# A nanobody against a NIPSNAP domain-containing protein

The target is a NIPSNAP domain-containing protein from Actinomycetes.

Target sequence: MIYELREYTVIPGRMPELVKRFNEYTLRLFKKHDIDCVFCTLTAIGENSHNELIYVVRFESSADRDEKWTTFVADPEWVEALELSEKAAGGPLVSSIRNRILSSAAFE

Starting nanobody, numbered sequentially along the chain: QLQLVESGGGLVQAGGSLRLSCTASGSTGTMGWFRQGPGKEREFVAVINRSGAGTYYVDSVKGRFTISRDNAKNTLYLQMNSLKSEDTAVYYCAASLSPYGPLSYWGKGTRVTVSS

Co-folded model of the target and the binder:
């Protein structure tokens, strides 16, 4: 099992459209492509408060990750979701994404 | 603002080959090729991850098309072999700023016409 932490830096004023895209498309399409989303949250207090969306996804391996992400980004329904949300907002919703690939350890 | 410029389209006979290029104005994460044939919806062709090691193709082009990239030149390539009339389309380059991020940046496309 590996985990991927993804941190979206949201363009000011576009968080509502990003949350809408997650609820209407992103989370459902994660399920369609067997991408296990562990949690999805907004940064309430801290660096980038109000302009940061954070989620964690889980994969069986690096190969599983690459396969599932590749089919996800290629999905015509996802491409349409990007076009619709970005037209509604007047451009991209996110200015940058940071990621970390995380491994488990025995914590019990 | 990231800009993408495609080139290399043209007229080619069926069975022929063509190489498309897409130059980005800066660093990119995931990149891909999409195409839109006459009277058709835009469809996925191929995608490549940042390192160039992870690739994926639509079934109709597997074995005929090869996606690659040169990160030192910020350039994406599509080598198209054994071209068929159904490959006739406008080919679009798309990119994200991050690994597997949203493909938010698109070129204006380059036209490929395959004559029988």
């Amino acid at each position: 099992m590996i985990y991927e932490l993804r941190e979206y830096t949201v363009i000011p004023g576009r968080m509502p459209e990003l949350v809408k895209r997650f609820n209407e498309y992103t989370l459902r399409l994660f399920k369609k492509h067997d991408i296990d989303c562990v949690f999805c949250t907004l940064t309430a207090i801290g660096e980038n408060s109000h302009n940061e969306l954070i989620y964690v996804v889980r994969f069986e391996s690096s190969a599983d990750r690459d396969e599932k992400w590749t089919t996800f980004v290629a999905d015509p329904e996802w491409v349409e979701a990007l076009e619709l949300s970005e037209k509604a907002a007047g451009g991209p919703l996110v200015s940058s994404i940071r990621n970390r690939i995380l491994s488990s350890a025995a914590f019990e | 603002q990231l800009q993408l410029v495609e080139s290399g389209g043209g007229l080619v006979q069926a069975g022929g080959s063509l190489r498309l290029s897409c130059t980005a104005s800066g660093s990119t994460g995931t990149m891909g090729w999409f195409r839109q044939g006459p009277g058709k919806e835009r469809e996925f062709v191929a995608v490549i991850n940042r390192s160039g090691a992870g690739t994926y193709y639509v079934d109709s082009v597997k074995g005929r098309f090869t996606i690659s990239r040169d990160n030192a030149k910020n350039t994406l390539y599509l080598q198209m072999n054994s071209l068929k009339s159904e490959d006739t389309a406008v080919y679009y380059c798309a990119a994200s700023l991050s690994p597997y991020g949203p493909l938010s940046y698109w070129g204006k496309g380059t036209r490929v016409t395959v004559s029988s």

All structures and outcomes here are computed predictions, and none has been measured in an experiment.

## Binder position 98 and the target strand

Problem: Binder Ser98 rests against Ile97 in a target strand. Is there any binding penalty from Ser98Trp?

Solution: None; the prediction is a large bonus, and this variant becomes the incumbent, the design to beat. Trp98 lies across target Ser95, Ser96 and Ile97. Elsewhere, binder Tyr100 reaches target Thr70, while binder Ser104 leaves target Pro92. The broad indole probably buries strand surface that serine is too small to cover.

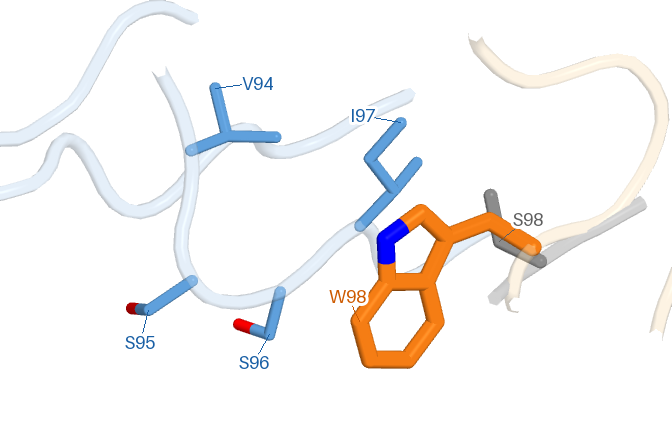
Ser98Trp, with the old side chain in gray, the new one in orange and target Val94 through Ile97 in blue. The close-ups each come from a single predicted structure, whose polar contacts are dashed; the text goes by what most predictions agree on, which may be fewer bonds.

Problem: Trp98Tyr puts a different aromatic ring in place of the one covering target Ser95 through Ile97. Is it worth synthesizing for tighter binding?

Solution: No, it is predicted to bind worse, so Trp98 stays. Tyr98 still meets target Ser96 and Ile97, but trades packing against Ser95 for a hydrogen bond to its backbone. That bond apparently cannot make up for a smaller nonpolar surface.

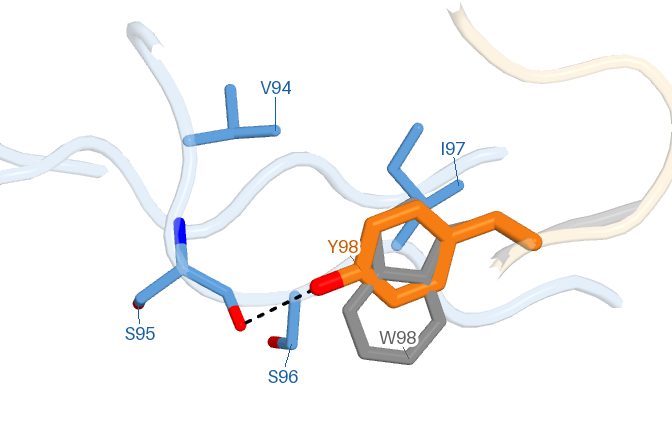
Trp98Tyr beside target Val94 through Ile97.

## The binder's CDR2 and CDR3 loops

Problem: Binder Asn49 and Gly54 only graze Asp66 on a target helix. Is Asn49Tyr/Gly54Thr a poorer binder than the incumbent?

Solution: Yes, it is predicted to be far poorer. The variant cannot be placed reliably on the target, so its contacts are unknown. Both mutations add bulk and might crowd the helix, but neither can be blamed individually.

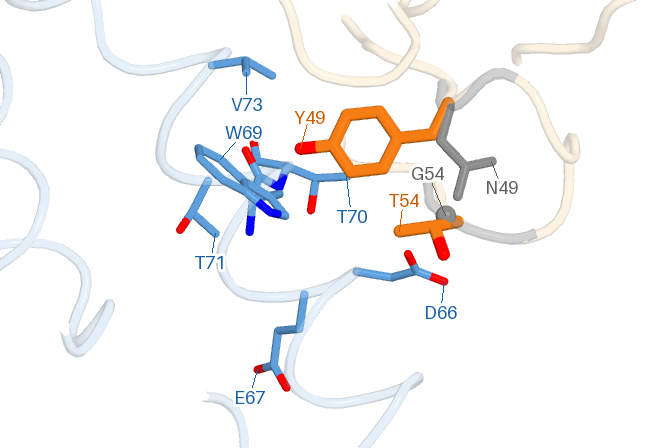
Asn49Tyr/Gly54Thr laid onto the incumbent's pose, near target Asp66, Trp69 and Thr70.

Problem: Asn49Glu/Trp98Leu changes one binder residue at the edge of target Asp66 and another covering target Ser95 through Ile97. Would you keep it or drop it?

Solution: Drop it; predicted binding suffers badly. No dependable structure of the complex emerges. Glutamate might repel target Asp66, or leucine might fit the strand poorly, and this pair does not distinguish the two.

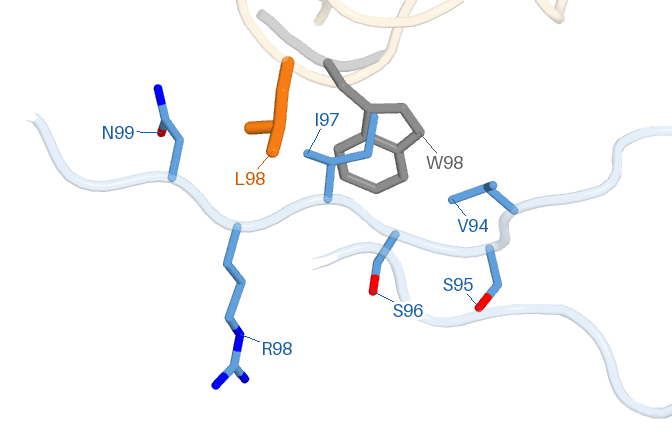
The Trp98Leu mutation beside target Val94 through Asn99.

Problem: Binder Pro102 sits against target Leu82. Does Pro102Glu carry a binding penalty?

Solution: Yes, a large predicted penalty. Glu102 still touches target Leu82 and adds a salt bridge to target Arg21, while binder Tyr100 loses target Thr70. The cost of partly burying a charge, or of losing proline's rigidity, may outweigh the ion pair.

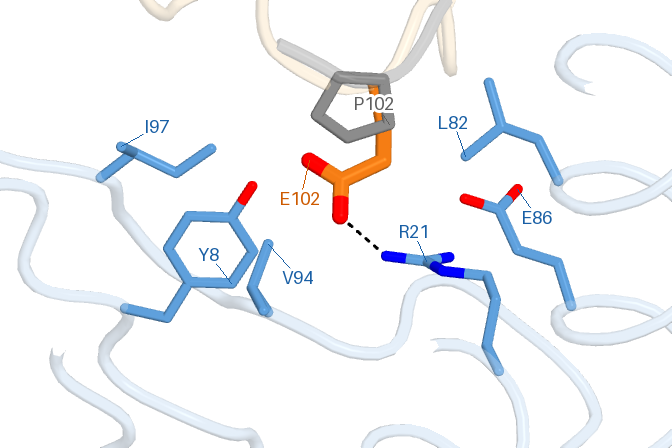
Pro102Glu among target residues including Arg21, Leu82 and Glu86.

Problem: Binder Gly54 makes only glancing contact with target Asp66. If the goal is tighter binding, is Gly54Ser worth making?

Solution: Probably not; computed binding looks unchanged, and the incumbent keeps glycine. Ser54 settles against target Asp66 and hydrogen bonds to target Thr70. The new bond may simply repay those that both hydroxyls give up with water.

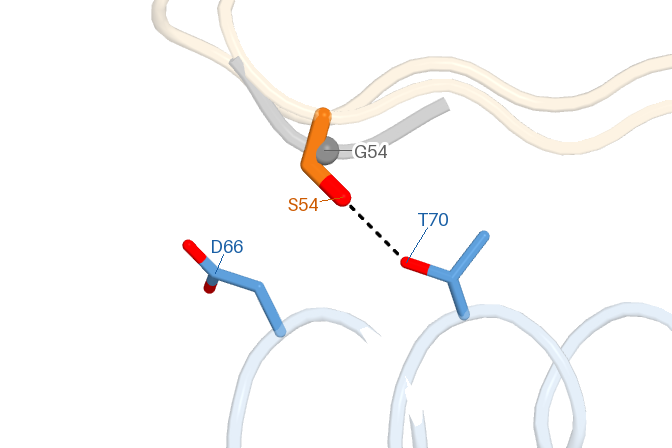
Gly54Ser with target Asp66 and Thr70.

Problem: Pro102Ala replaces the binder proline beside target Leu82 with a small, uncharged residue. Does it make a poorer binder than the incumbent?

Solution: Yes, a far poorer one is predicted. Ala102 retains the contact with target Leu82, so the contacts do not explain the loss. Since glutamate also fares badly, proline's ring may be holding the loop in a shape that fits the target.

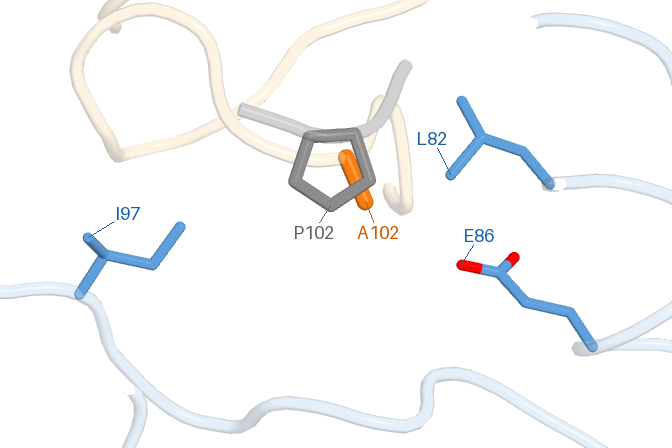
Pro102Ala with target Leu82, Glu86 and Ile97.

Problem: Trp98Ile exchanges the ring over target Ser95 through Ile97 for a branched aliphatic side chain. Keep it or drop it?

Solution: Either way; predicted binding hardly shifts, and Trp98 remains in the incumbent. Ile98 touches target Arg6, Ile97 and Asn99. Binder Pro102 gains target Trp78 and Ile97, and binder Tyr105 gains target Pro92. In exchange, binder Val47 and Tyr100 leave target Thr70, and binder Tyr56 leaves target Thr71. A different hydrophobic arrangement seems to serve about as well, so position 98 need not be aromatic.

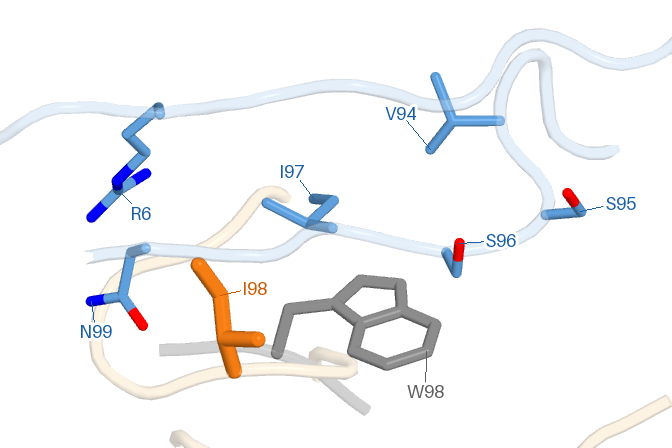
Trp98Ile near target residues including Arg6, Ile97 and Asn99.

## The binder loop against target Arg6

Problem: Binder Tyr100 lies against target Arg65, Trp69, Thr70 and Val73, hydrogen bonds to target Asp66 and makes a backbone hydrogen bond to target Arg6. Binder Trp98 covers the nearby strand. Is there a penalty from Trp98Ile/Tyr100Asn?

Solution: Yes, the computed penalty is large. The variant has no trustworthy pose from which to read contacts. Because Trp98Ile alone is neutral, suspicion falls on Tyr100Asn, whose short polar side chain probably cannot replace the ring's packing.

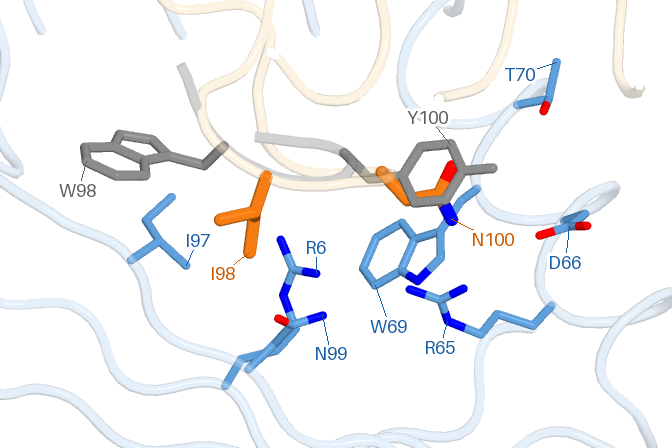
Trp98Ile/Tyr100Asn near target Arg6, Asp66, Trp69 and Ile97.

Problem: Binder Pro99 makes a backbone hydrogen bond to target Arg6 and leans on target Asn99. Is Pro99His worth synthesizing?

Solution: No, it is expected to bind far worse. His99 preserves the backbone bond but loses the packing against target Asn99. As at binder position 102, proline may provide both a close fit and a restrained backbone.

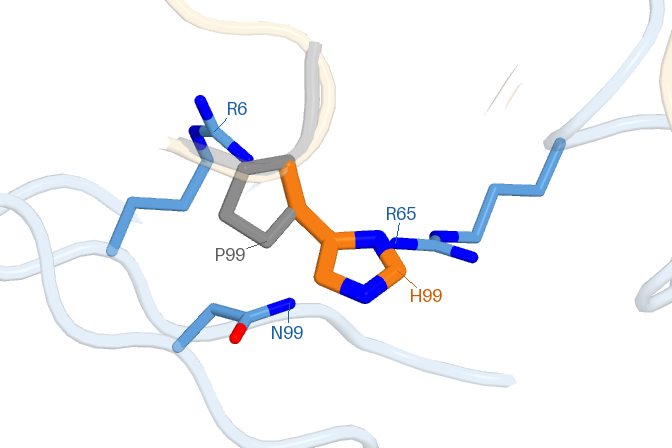
Pro99His with target Arg6, Arg65 and Asn99.

Problem: Trp98Leu/Tyr100Phe removes the indole over target Ser95 through Ile97 and the hydroxyl of the tyrosine bonded to target Asp66. Is this variant a poorer binder than the incumbent?

Solution: Yes, by a wide predicted margin. Its placement is too uncertain to assign contacts. Losing the hydroxyl could matter, but Leu98 also appears in the unfavorable Asn49Glu/Trp98Leu variant, so either mutation or both may be responsible.

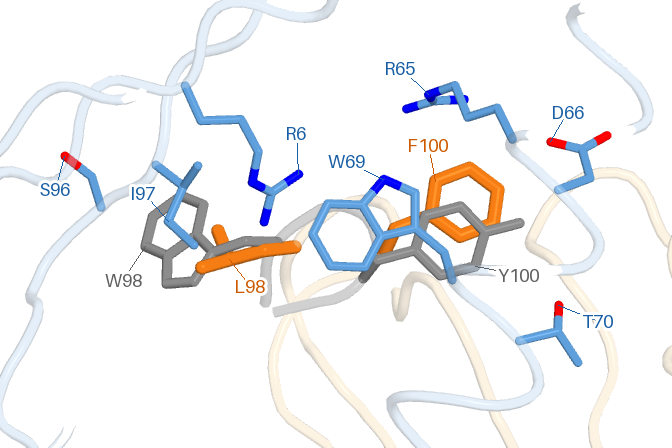
Trp98Leu/Tyr100Phe near target Arg6, Asp66, Trp69 and Ile97.

Problem: Tyr100Met changes only the binder tyrosine that bonds to target Arg6 and Asp66 and nestles against target Arg65, Trp69, Thr70 and Val73. Would you keep it?

Solution: Drop it; modelled binding falls sharply. Met100 retains just the backbone bond to target Arg6 and the contact with target Trp69. Hydrophobicity alone seems insufficient at a site that accommodates a flat ring with a polar tip.

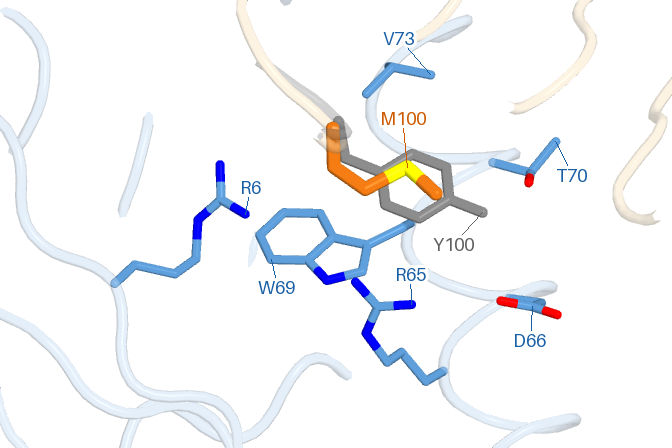
Tyr100Met with target Arg6, Arg65, Asp66, Trp69, Thr70 and Val73.

## Around target Asp66 and Val73

Problem: Binder Ala53 has no consistent contact with the target. Is there any penalty from Ala53Ser?

Solution: None; it is a predicted bonus, and the new incumbent carries Ser53 along with Trp98. Ser53 hydrogen bonds to target Asp66. The likely benefit is that it offers the carboxylate a donor while adding little bulk.

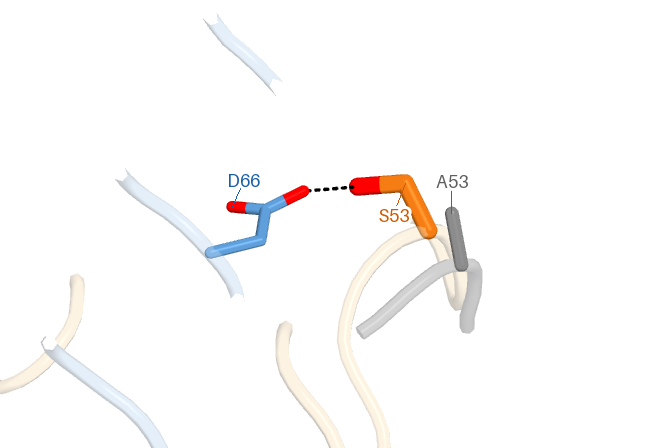
Ala53Ser beside target Asp66.

Problem: Binder Tyr100 packs along the target helix and bonds to its Asp66. Is Tyr100Trp, with a larger ring, worth making for tighter binding?

Solution: No, it is predicted to bind far worse. Trp100 keeps target Arg6, Trp69 and Val73 but loses Arg65, Thr70 and the bond to Asp66. Binder Asn49 and Ser53 also lose their hydrogen bonds to target Asp66, although binder Tyr56 now touches it. The bulkier ring, lacking a hydroxyl, appears to upset this polar network.

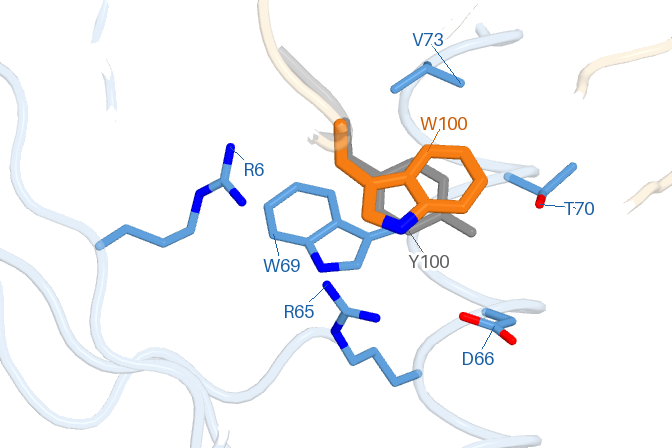
Tyr100Trp with target Arg6, Arg65, Asp66, Trp69, Thr70 and Val73.

Problem: Binder Ser53 hydrogen bonds to target Asp66, and Ser53Tyr puts the hydroxyl on a longer side chain. Is the variant a poorer binder?

Solution: Yes, it is computed to be poorer, so Ser53 stays. Tyr53 makes no lasting contact with the target. Its long, stiff side chain probably cannot put the hydroxyl where serine does.

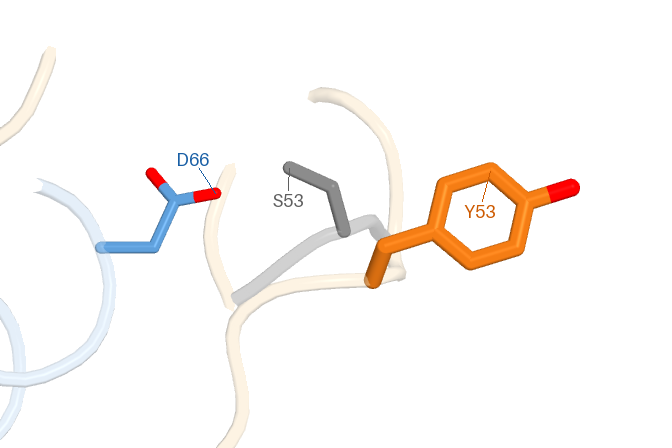
Ser53Tyr beside target Asp66.

Problem: Binder Gly54 just brushes target Asp66 and Thr70, and binder Leu103 scarcely reaches target Val73 and Leu82. Would you keep Gly54Ala/Leu103Phe or drop it?

Solution: Keep it; predicted binding improves, and it becomes the incumbent. Ala54 rests on target Asp66 and Phe103 on target Val73. Binder Val47 loses target Val73, and binder Asn49 and Ser53 lose their hydrogen bonds to target Asp66. Closer packing apparently outweighs those losses, though the credit cannot be divided between the mutations.

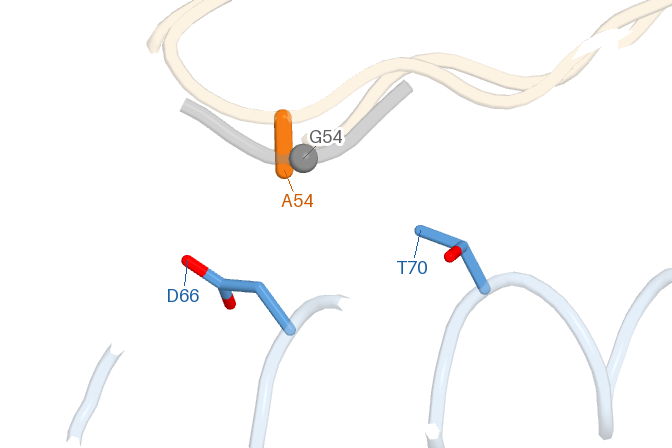
The Gly54Ala mutation with target Asp66 and Thr70.

## The whole interface

The best variant overall is Ala53Ser/Gly54Ala/Ser98Trp/Leu103Phe. It is predicted to bind far better than the starting nanobody, and its interface is modelled with confidence.

Final sequence: QLQLVESGGGLVQAGGSLRLSCTASGSTGTMGWFRQGPGKEREFVAVINRSGSATYYVDSVKGRFTISRDNAKNTLYLQMNSLKSEDTAVYYCAASLWPYGPFSYWGKGTRVTVSS

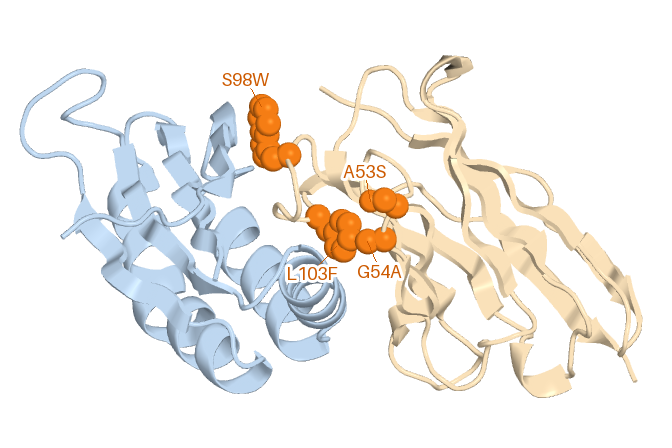
The final complex, with the target in pale blue, the binder in pale orange and the side chains that differ from the start as orange spheres.

The predictions favor an interface built around the binder's CDR3. Position 98 does best with a substantial hydrophobic side chain against the target strand around Ile97: tryptophan and isoleucine perform alike, tyrosine worse and serine far worse. Position 100 favors tyrosine, which both packs near target Trp69 and hydrogen bonds to target Asp66. Positions 99 and 102 favor proline, against target Asn99 and Leu82 respectively.

Near target Asp66, the predictions favor small binder residues. Serine is the best of those tried at 53, although its hydrogen bond is absent from the final model. Ala54 is favored as a pair with Phe103, which supplies a ring against target Val73.

Several unvaried binder residues complete the modelled interface. Phe34 and Trp106 meet target Val79, Phe44 meets target Ala74, and Val47 and Tyr56 meet target Thr70. Binder Arg42 forms a salt bridge with target Glu83, and binder Ser104 hydrogen bonds to target Glu86.

The predictions argue against replacing either proline, even to gain a salt bridge, against methionine or tryptophan at 100, and against tyrosine at 53. Larger residues at 49, threonine at 54, leucine at 98, and asparagine or phenylalanine at 100 also warrant caution, though each is tested only alongside another mutation.